# An antibody Fv against the extended synaptotagmin-1 C2 domain

Target, a C2 domain of rat extended synaptotagmin-1: QVNSLIQTQKSSELAAALLSVYLERSEDLPLRKGTKPPSPYAILTVGETSHKTKTVSQTSAPIWEESASFLIRKPHAESLELQVRGEGTGTLGSISLPLSELLQEEQLCLDRWFALSG

Starting Fv: VH: QVQLQQSGPGLVKPSQTLSLTCAISGDSISKRYVIWNWIRQSPSRGLEWLGRIYYRDSWRNDYALSVKSRITINPDTSKNQFSLQLNSVTPEDTAVYYCARSQIPIKNAFDIWGQGTLVTVSS VL: DIQMTQSPSSLSASVGDRVTITCRASQTIDFQLAWYQQKPGKAPKLLIYAAFILQSGVPSRFSGSGSGTDFTLTISSLQPEDFATYYCQQGNSGYTFGQGTKVEIK

Predicted starting complex, target first:
């Protein structure tokens, strides 16, 4: 699971939106060889733009507390991709959030734990 | 509506401790994703961020390197207030001091400010 | 530390003029740039955050643009209440403010 605050803000001047993502932490990430904690980092991607967090050594419950912003021109066609990776071990989990889901929210905001798959 | 009300003395002697309080109304000091800051402004150095306090599972502080050895920011949850203490002041600490709110994801900007307190450090 | 340099330091303008103020960061700050207005004896007032997002309650004649290192605040038609000092501020690494731009009556 990963905990994140995801918001969007609209600019009338640019006819675009700003997607703001705060990636706080994760819990219960897969162990290496069933016993060793990974060294996780996350990659947030919208289209061709990405943000890579710091790596947190040897934990299945990393705390990142990092923000990233993405300029969005087609919110109905774009998704936020979040991938959690282990240094030297590859993908530990991922999620794809269609931005249309965010637009259905009353406050244009999602503040919750997201389940990772993978 | 969120408001920040500052209090504290406006005159402090050199080598003593500058002490200010910021009272919060319309918001909680421990509200998730909200950050409470101290900023000062002087003619010689302009606007200068001093430090912040916020709640995540526990109280956390970050201080500007220039004052880190002399600054303390504390919460008072029962009064919904936070404080600034700056030790060993010199005349170069004379400034208007502001408390200010920032928010994640916009924690990089200060959207609510207190009224400001001029603190003069003089013999 | 990331240094913020504003240009010009001051300017004179008439009501109705289009005013442009620039701010340059010593290294990239992505979109992590805010603009403030300050009148004498008052606290700064947030106008724009994230380089181009207008703070609630701020008139639409204010706009911001730029990313990376070069940023611009524009007032499309200056009003009497806009005579003030304007500051930029980066929040990418620590917090640093520009030195200010004073907008005065011509």
């Amino acid at each position: 699971q990963v905990n994140s605050l995801i918001q969007t803000q609209k600019s009338s001047e640019l006819a675009a939106a700003l997607l703001s993502v705060y990636l706080e932490r994760s819990e219960d990430l897969p162990l290496r060889k069933g016993t060793k904690p990974p060294s996780p980092y996350a990659i947030l991607t919208v289209g061709e733009t990405s943000h890579k967090t710091k790596t947190v050594s040897q934990t299945s419950a990393p705390i990142w507390e990092e923000s990233a912003s993405f300029l969005i021109r087609k919110p109905h066609a774009e998704s936020l991709e979040l991938q959690v990776r282990g240094e030297g071990t590859g993908t530990l989990g991922s999620i794809s959030l269609p931005l249309s889901e965010l637009l259905q929210e009353e406050q244009l905001c999602l503040d919750r734990w997201f389940a990772l798959s993978g | 509506q969120v408001q920040l009300q500052q209090s504290g003395p406006g005159l402090v002697k050199p080598s003593q401790t500058l002490s200010l309080t910021c009272a919060i109304s319309g918001d909680s000091i421990s509200k998730r994703y909200v950050i409470w800051n101290w900023i000062r402004q002087s003619p010689s150095r302009g606007l200068e961020w001093l430090g912040r306090i916020y709640y995540r599972d526990s109280w956390r502080n970050d201080y500007a390197l220039s004052v880190k050895s002399r600054i303390t920011i504390n919460p008072d949850t029962s009064k919904n207030q936070f404080s600034l203490q700056l030790n060993s002041v010199t005349p170069e600490d004379t400034a208007v001091y502001y408390c200010a709110r920032s928010q994640i994801p916009i924690k990089n900007a200060f959207d609510i400010w207190g009224q400001g307190t001029l603190v003069t450090v003089s013999s | 530390d990331i240094q913020m340099t504003q240009s010009p330091s001051s300017l004179s303008a008439s009501v109705g003029d289009r005013v442009t103020i620039t701010c340059r960061a010593s290294q990239t700050i992505d979109f992590q740039l805010a603009w403030y207005q300050q009148k004498p004896g008052k606290a700064p007032k947030l106008l724009i955050y994230a380089a181009f997002i207008l703070q609630s309650g701020v008139p639409s004649r204010f706009s911001g643009s730029g990313s990376g290192t070069d940023f611009t605040l524009t007032i499309s038609s200056l009003q009497p209440e806009d005579f003030a000092t304007y500051y930029c501020q980066q929040g990418n690494s620590g917090y640093t403010f520009g030195q200010g731009t004073k907008v005065e009556i011509k």

The site lay mostly on the target's β-strands. At the start, CDR-H3 rested on target Leu5, Ser20 and Tyr22, CDR-L2 covered a patch around target Leu14, and charged VH residues paired with target Glu24, Arg25 and Glu65.

All structures and binding effects here were computed, not measured. Numbering is sequential along each chain rather than by an antibody scheme. Binder residues are marked VH or VL, and the template is the best design at each point.

## Charge pairs, CDR-H1 and the CDR-L2 region

With VH p.Arg60Tyr/VL p.Phe52Asp in place, predicted binding was far weaker than for the template. VH Arg60, in CDR-H2, had formed a salt bridge with target Glu65, while VL Phe52, in CDR-L2, had lain against target Ser11, Leu14, Leu18 and Leu71. The mutant could not be placed reliably on the target. Losing a charge pair and putting a carboxylate among leucines were both plausible costs.

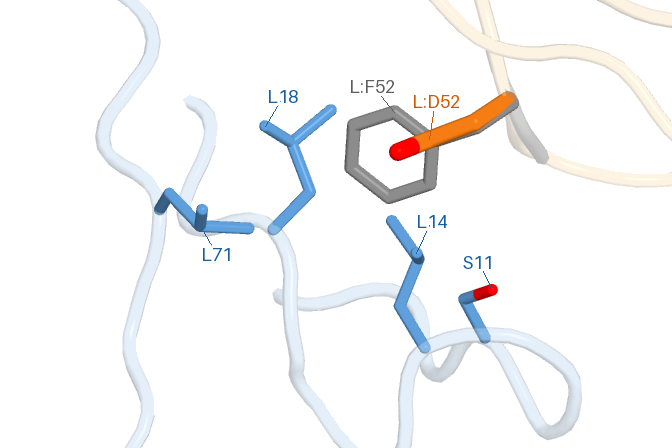
VL p.Phe52Asp laid onto the template's pose, with the old side chain gray, the new one orange, and target Ser11, Leu14, Leu18 and Leu71 blue. Throughout, dashed lines are the polar contacts of just the one model drawn; the text counts only contacts that most of the models share.

For VH p.Tyr33His/VL p.Phe52Leu, modelled binding persisted about unchanged. In CDR-H1, histidine kept the tyrosine's hydrogen bond to target Asp111 and its packing on Leu5, but not on Tyr22. VL Leu52 only grazed its patch, while VL Phe31 gained contact with target Ser69. Smaller side chains of related character seemed tolerable, but the template stayed as it was.

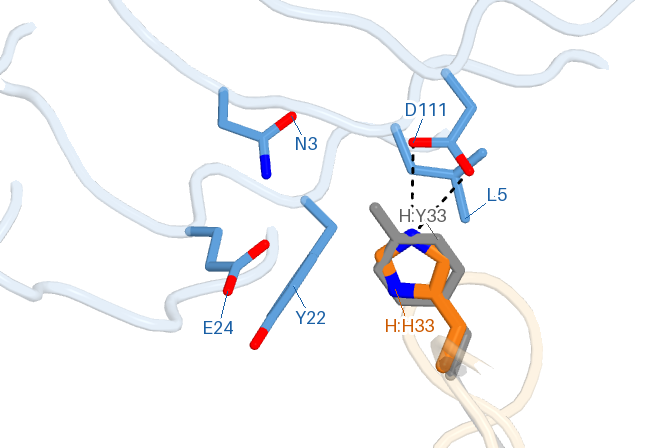
VH p.Tyr33His with target Asn3, Leu5, Tyr22, Glu24 and Asp111.

When VH p.Arg32Trp/p.Asp57Ser was made, computed binding went down sharply. VH Arg32 (CDR-H1) and Asp57 (CDR-H2) had formed salt bridges with target Glu24 and Arg25, respectively. Neither replacement carried a charge, and no dependable pose emerged. Charge pairing probably helped to orient this template, although the tryptophan's bulk may also have mattered.

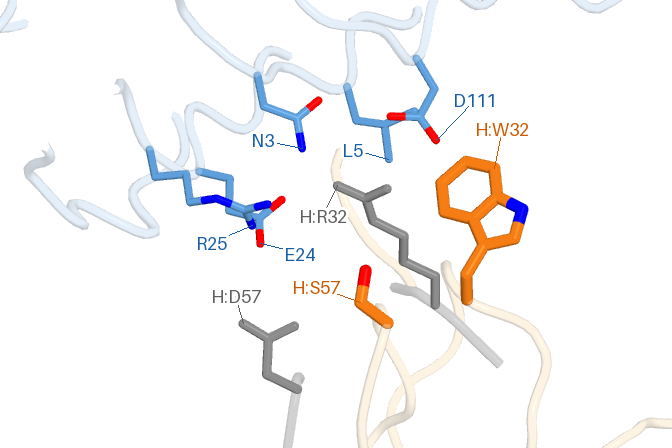
VH p.Arg32Trp/p.Asp57Ser with target Asn3, Leu5, Glu24, Arg25 and Asp111.

VL p.Tyr49His was compared with the template, and its predicted binding was judged equivalent. This framework position stopped packing against target Gln9 but still hydrogen-bonded to it, suggesting that the larger ring added little.

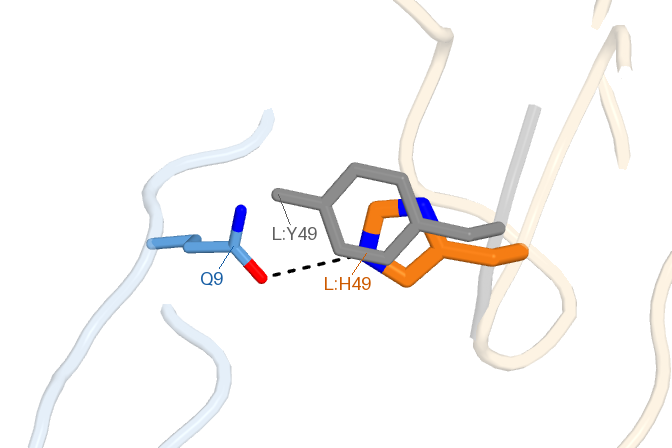
VL p.Tyr49His with target Gln9.

In mutant VH p.Ser30Thr, modelled binding was preserved. Neither side chain made lasting contact with the target from this CDR-H1 position, and the starting Fv remained the template.

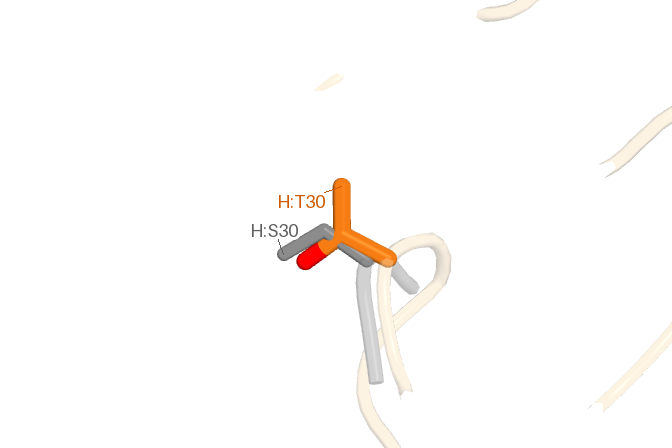
VH p.Ser30Thr, with no target residue near enough to draw.

## The VH loops and their surroundings

VH p.Tyr54Met/p.Ile106Gln was expected to bind more tightly than the template, and replaced it. Neither original residue had engaged the target steadily. VH Met54, in CDR-H2, now brushed target Tyr22, while VH Gln106, in CDR-H3, packed against and hydrogen-bonded to target Gln7 and Gln9. An amide can both donate and accept hydrogen bonds, which suits a glutamine-rich surface.

The pose also shifted. VH Arg52 paired with target Glu65, and VH Arg56 reached target Asn3 and Asp111. In exchange, VH Arg32 left target Glu24, VH Tyr33 left target Tyr22, and VL Phe52 left target Ser11. The gain could not be assigned to either replacement alone.

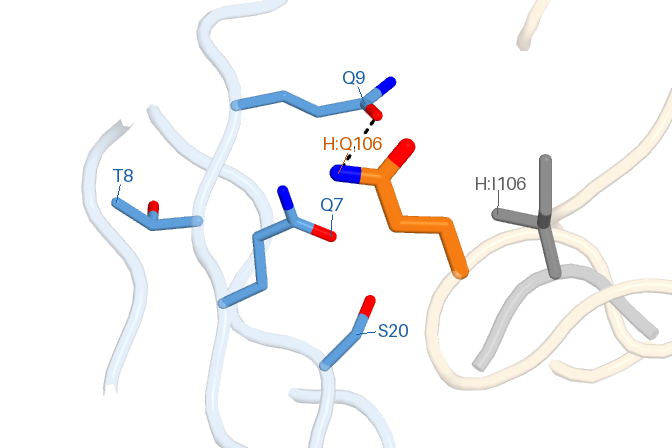
VH p.Ile106Gln with target Gln7, Thr8, Gln9 and Ser20.

With VH p.Ile35Leu in place, predicted binding was about the same as for the new template. This CDR-H1 residue had no stable target contact in either form. VL picked up contacts with target Glu66, Ser67 and Ser69 without evident benefit, and the replacement was not kept.

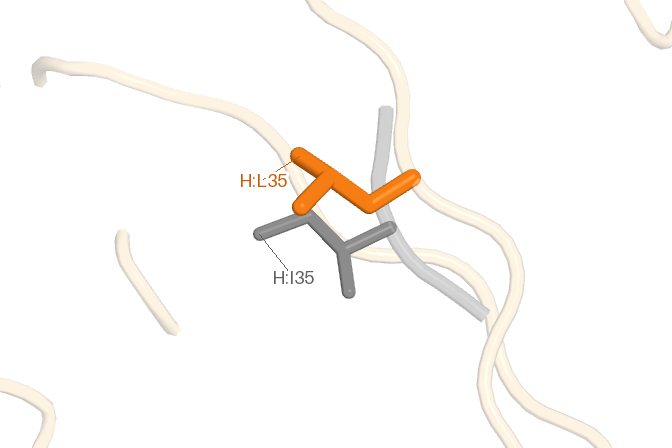
VH p.Ile35Leu, with no target residue within drawing range.

For VH p.Tyr33Asn/VL p.Gln55Glu, computed binding improved, and both replacements were carried forward. VH Asn33 merely skimmed target Leu5, giving up the tyrosine's packing and its hydrogen bond to target Asp111. VL position 55, in CDR-L2, made no steady contact before or after. Elsewhere, VH Pro105 gained packing on target Tyr22 and VL Ile53 on target Gln9, while VH Gln106 lost its hydrogen bond to target Gln7. These mixed changes did not clearly explain the improvement.

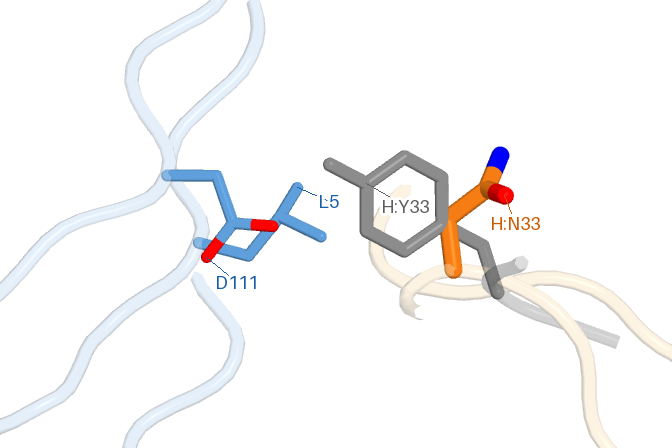
VH p.Tyr33Asn with target Leu5 and Asp111.

## CDR-L1

When VL p.Gln32Met was made, predicted binding stayed put. The glutamine had lightly touched target Ser67, Ala68 and Ser69, and methionine settled more closely against Ser67 and Ala68. Such small residues perhaps offered too little nonpolar surface to reward it.

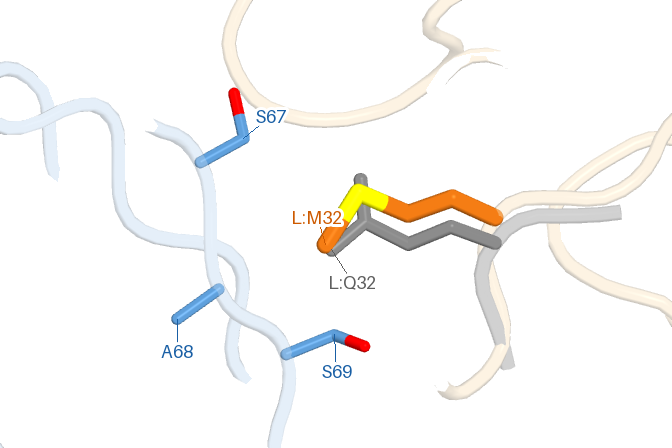
VL p.Gln32Met with target Ser67, Ala68 and Ser69.

Set against the template, VL p.Asp30Lys was judged equivalent in modelled binding. Faint contacts with target His51 and Ser69 gave way to a hydrogen bond with the backbone of target Ser50. The sign of the charge seemed unimportant here, and neither CDR-L1 replacement was retained.

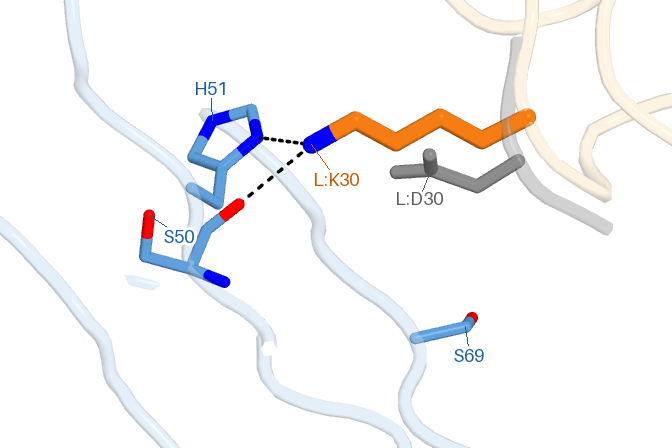
VL p.Asp30Lys with target Ser50, His51 and Ser69.

## CDR-H3 and CDR-L2

In mutant VH p.Pro105Tyr, predicted binding was greatly diminished. The proline had nestled against target Leu5, Gln7, Ser20, Val21 and Tyr22. Tyrosine packed only on Leu5 and Gln7, although it hydrogen-bonded to Gln7 and, through its backbone, to Ser20. Next door, VH Gln106 lost its packing on target Gln7 and its hydrogen bond to Gln9, and VH Arg56 lost its bond to target Asn3. The compact, rigid proline probably both fitted the strand surface and shaped the loop, which new hydrogen bonds could not make up for.

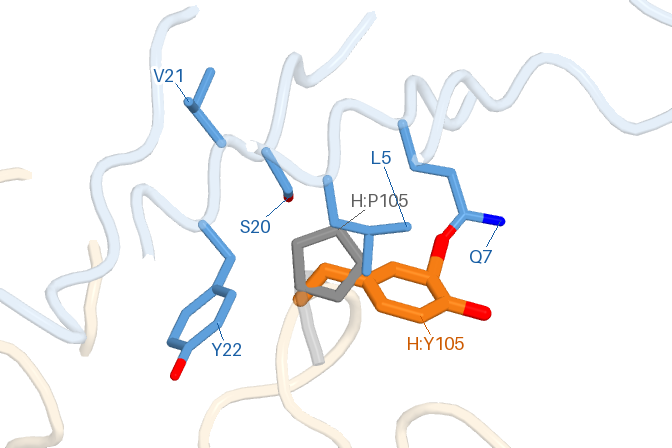
VH p.Pro105Tyr with target Leu5, Gln7, Ser20, Val21 and Tyr22.

VL p.Phe52Asp, now on its own, was expected to bind far less tightly than the template. Phenylalanine had covered target Ser11 and Leu14. Aspartate hydrogen-bonded along target Ser11, Ser12 and Glu13, but abandoned Leu14 and brought its negative charge close to Glu13. VH Gln106 also traded its hydrogen bond to target Gln9 for one from its backbone. Lost hydrophobic contact and charge repulsion were the likely causes, consistent with the earlier tolerance of leucine.

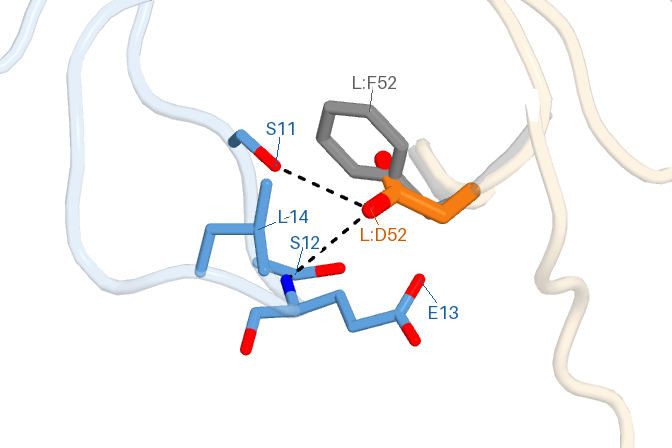
VL p.Phe52Asp with target Ser11, Ser12, Glu13 and Leu14.

With VH p.Ile104Thr/VL p.Ala50Gly in place, computed binding was weaker than for the template, which again stood. VH Ile104 had spanned target Leu5 and Tyr22, whereas the smaller, more polar threonine reached only Tyr22. VL position 50 had just a glancing contact with target Leu18 either way. Reduced nonpolar packing was a reasonable explanation, but glycine may also have loosened CDR-L2.

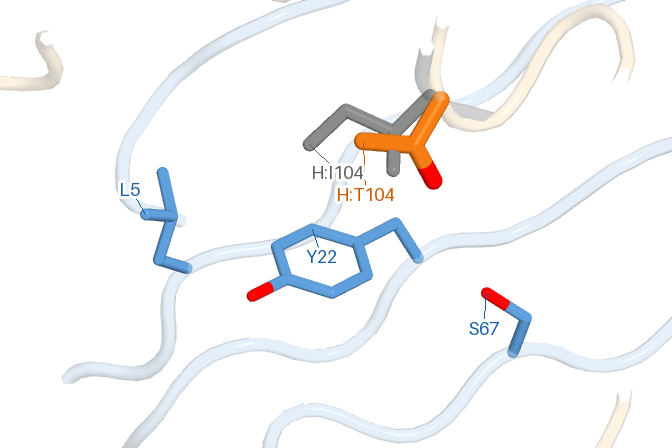
VH p.Ile104Thr with target Leu5, Tyr22 and Ser67.

For VH p.Ser102Phe, predicted binding improved, and the mutant became the template. Neither residue at this CDR-H3 position held a target contact, so the effect was presumably indirect, perhaps through loop positioning. VH Arg60 gained packing on target Ile63, VL Asp30 a hydrogen bond to target His51, and VL Gln32 packing on target Ala68, while VH Pro105 drew away from target Tyr22.

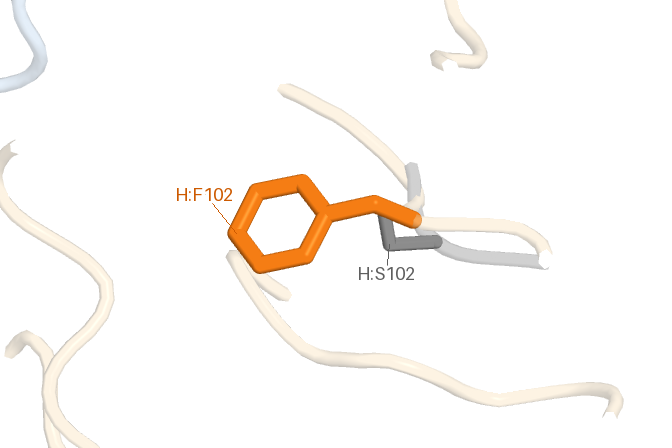
VH p.Ser102Phe, with no target residue close enough to show.

## The whole interface

The best design carried VH p.Tyr33Asn/p.Tyr54Met/p.Ser102Phe/p.Ile106Gln and VL p.Gln55Glu, and was predicted to bind far better than the starting Fv, with a confidently modelled interface.

Final Fv: VH: QVQLQQSGPGLVKPSQTLSLTCAISGDSISKRNVIWNWIRQSPSRGLEWLGRIMYRDSWRNDYALSVKSRITINPDTSKNQFSLQLNSVTPEDTAVYYCARFQIPQKNAFDIWGQGTLVTVSS VL: DIQMTQSPSSLSASVGDRVTITCRASQTIDFQLAWYQQKPGKAPKLLIYAAFILESGVPSRFSGSGSGTDFTLTISSLQPEDFATYYCQQGNSGYTFGQGTKVEIK

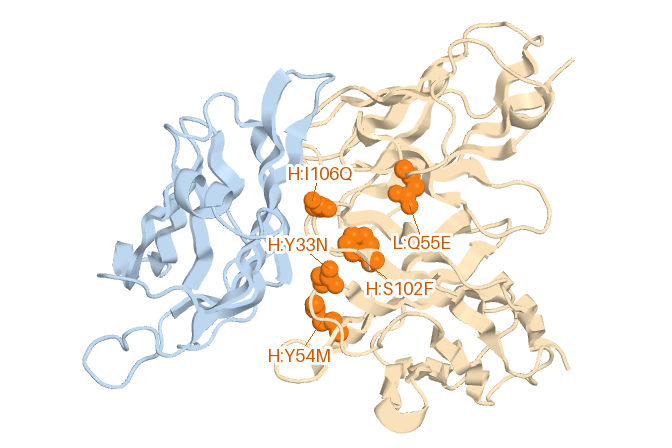
The final complex, with the target pale blue, the Fv pale orange and the side chains that differ from the start as orange spheres.

The predictions favored a CDR-H3 that matched the strand surface: nonpolar VH Ile104 on target Leu5 and Tyr22, compact VH Pro105 beside it, and an amide at VH 106 facing target Gln7 and Gln9. That amide was tested only together with VH Met54, which ended up against target Tyr22. They also favored phenylalanine at VH 102, off the contact surface, and a hydrophobic residue at VL 52 near target Leu14.

Around this core, the preferred model had complementary charges, with VH Arg32, Arg52, Arg56 and Arg60 meeting target Glu24, Glu65 and Asp111, and VH Asp57 meeting target Arg25. The predictions argued against a bulky ring at VH 105, an acid at VL 52, trimming VH 104 and VL 50 together, and removing the charges at VH 32 and 57 together.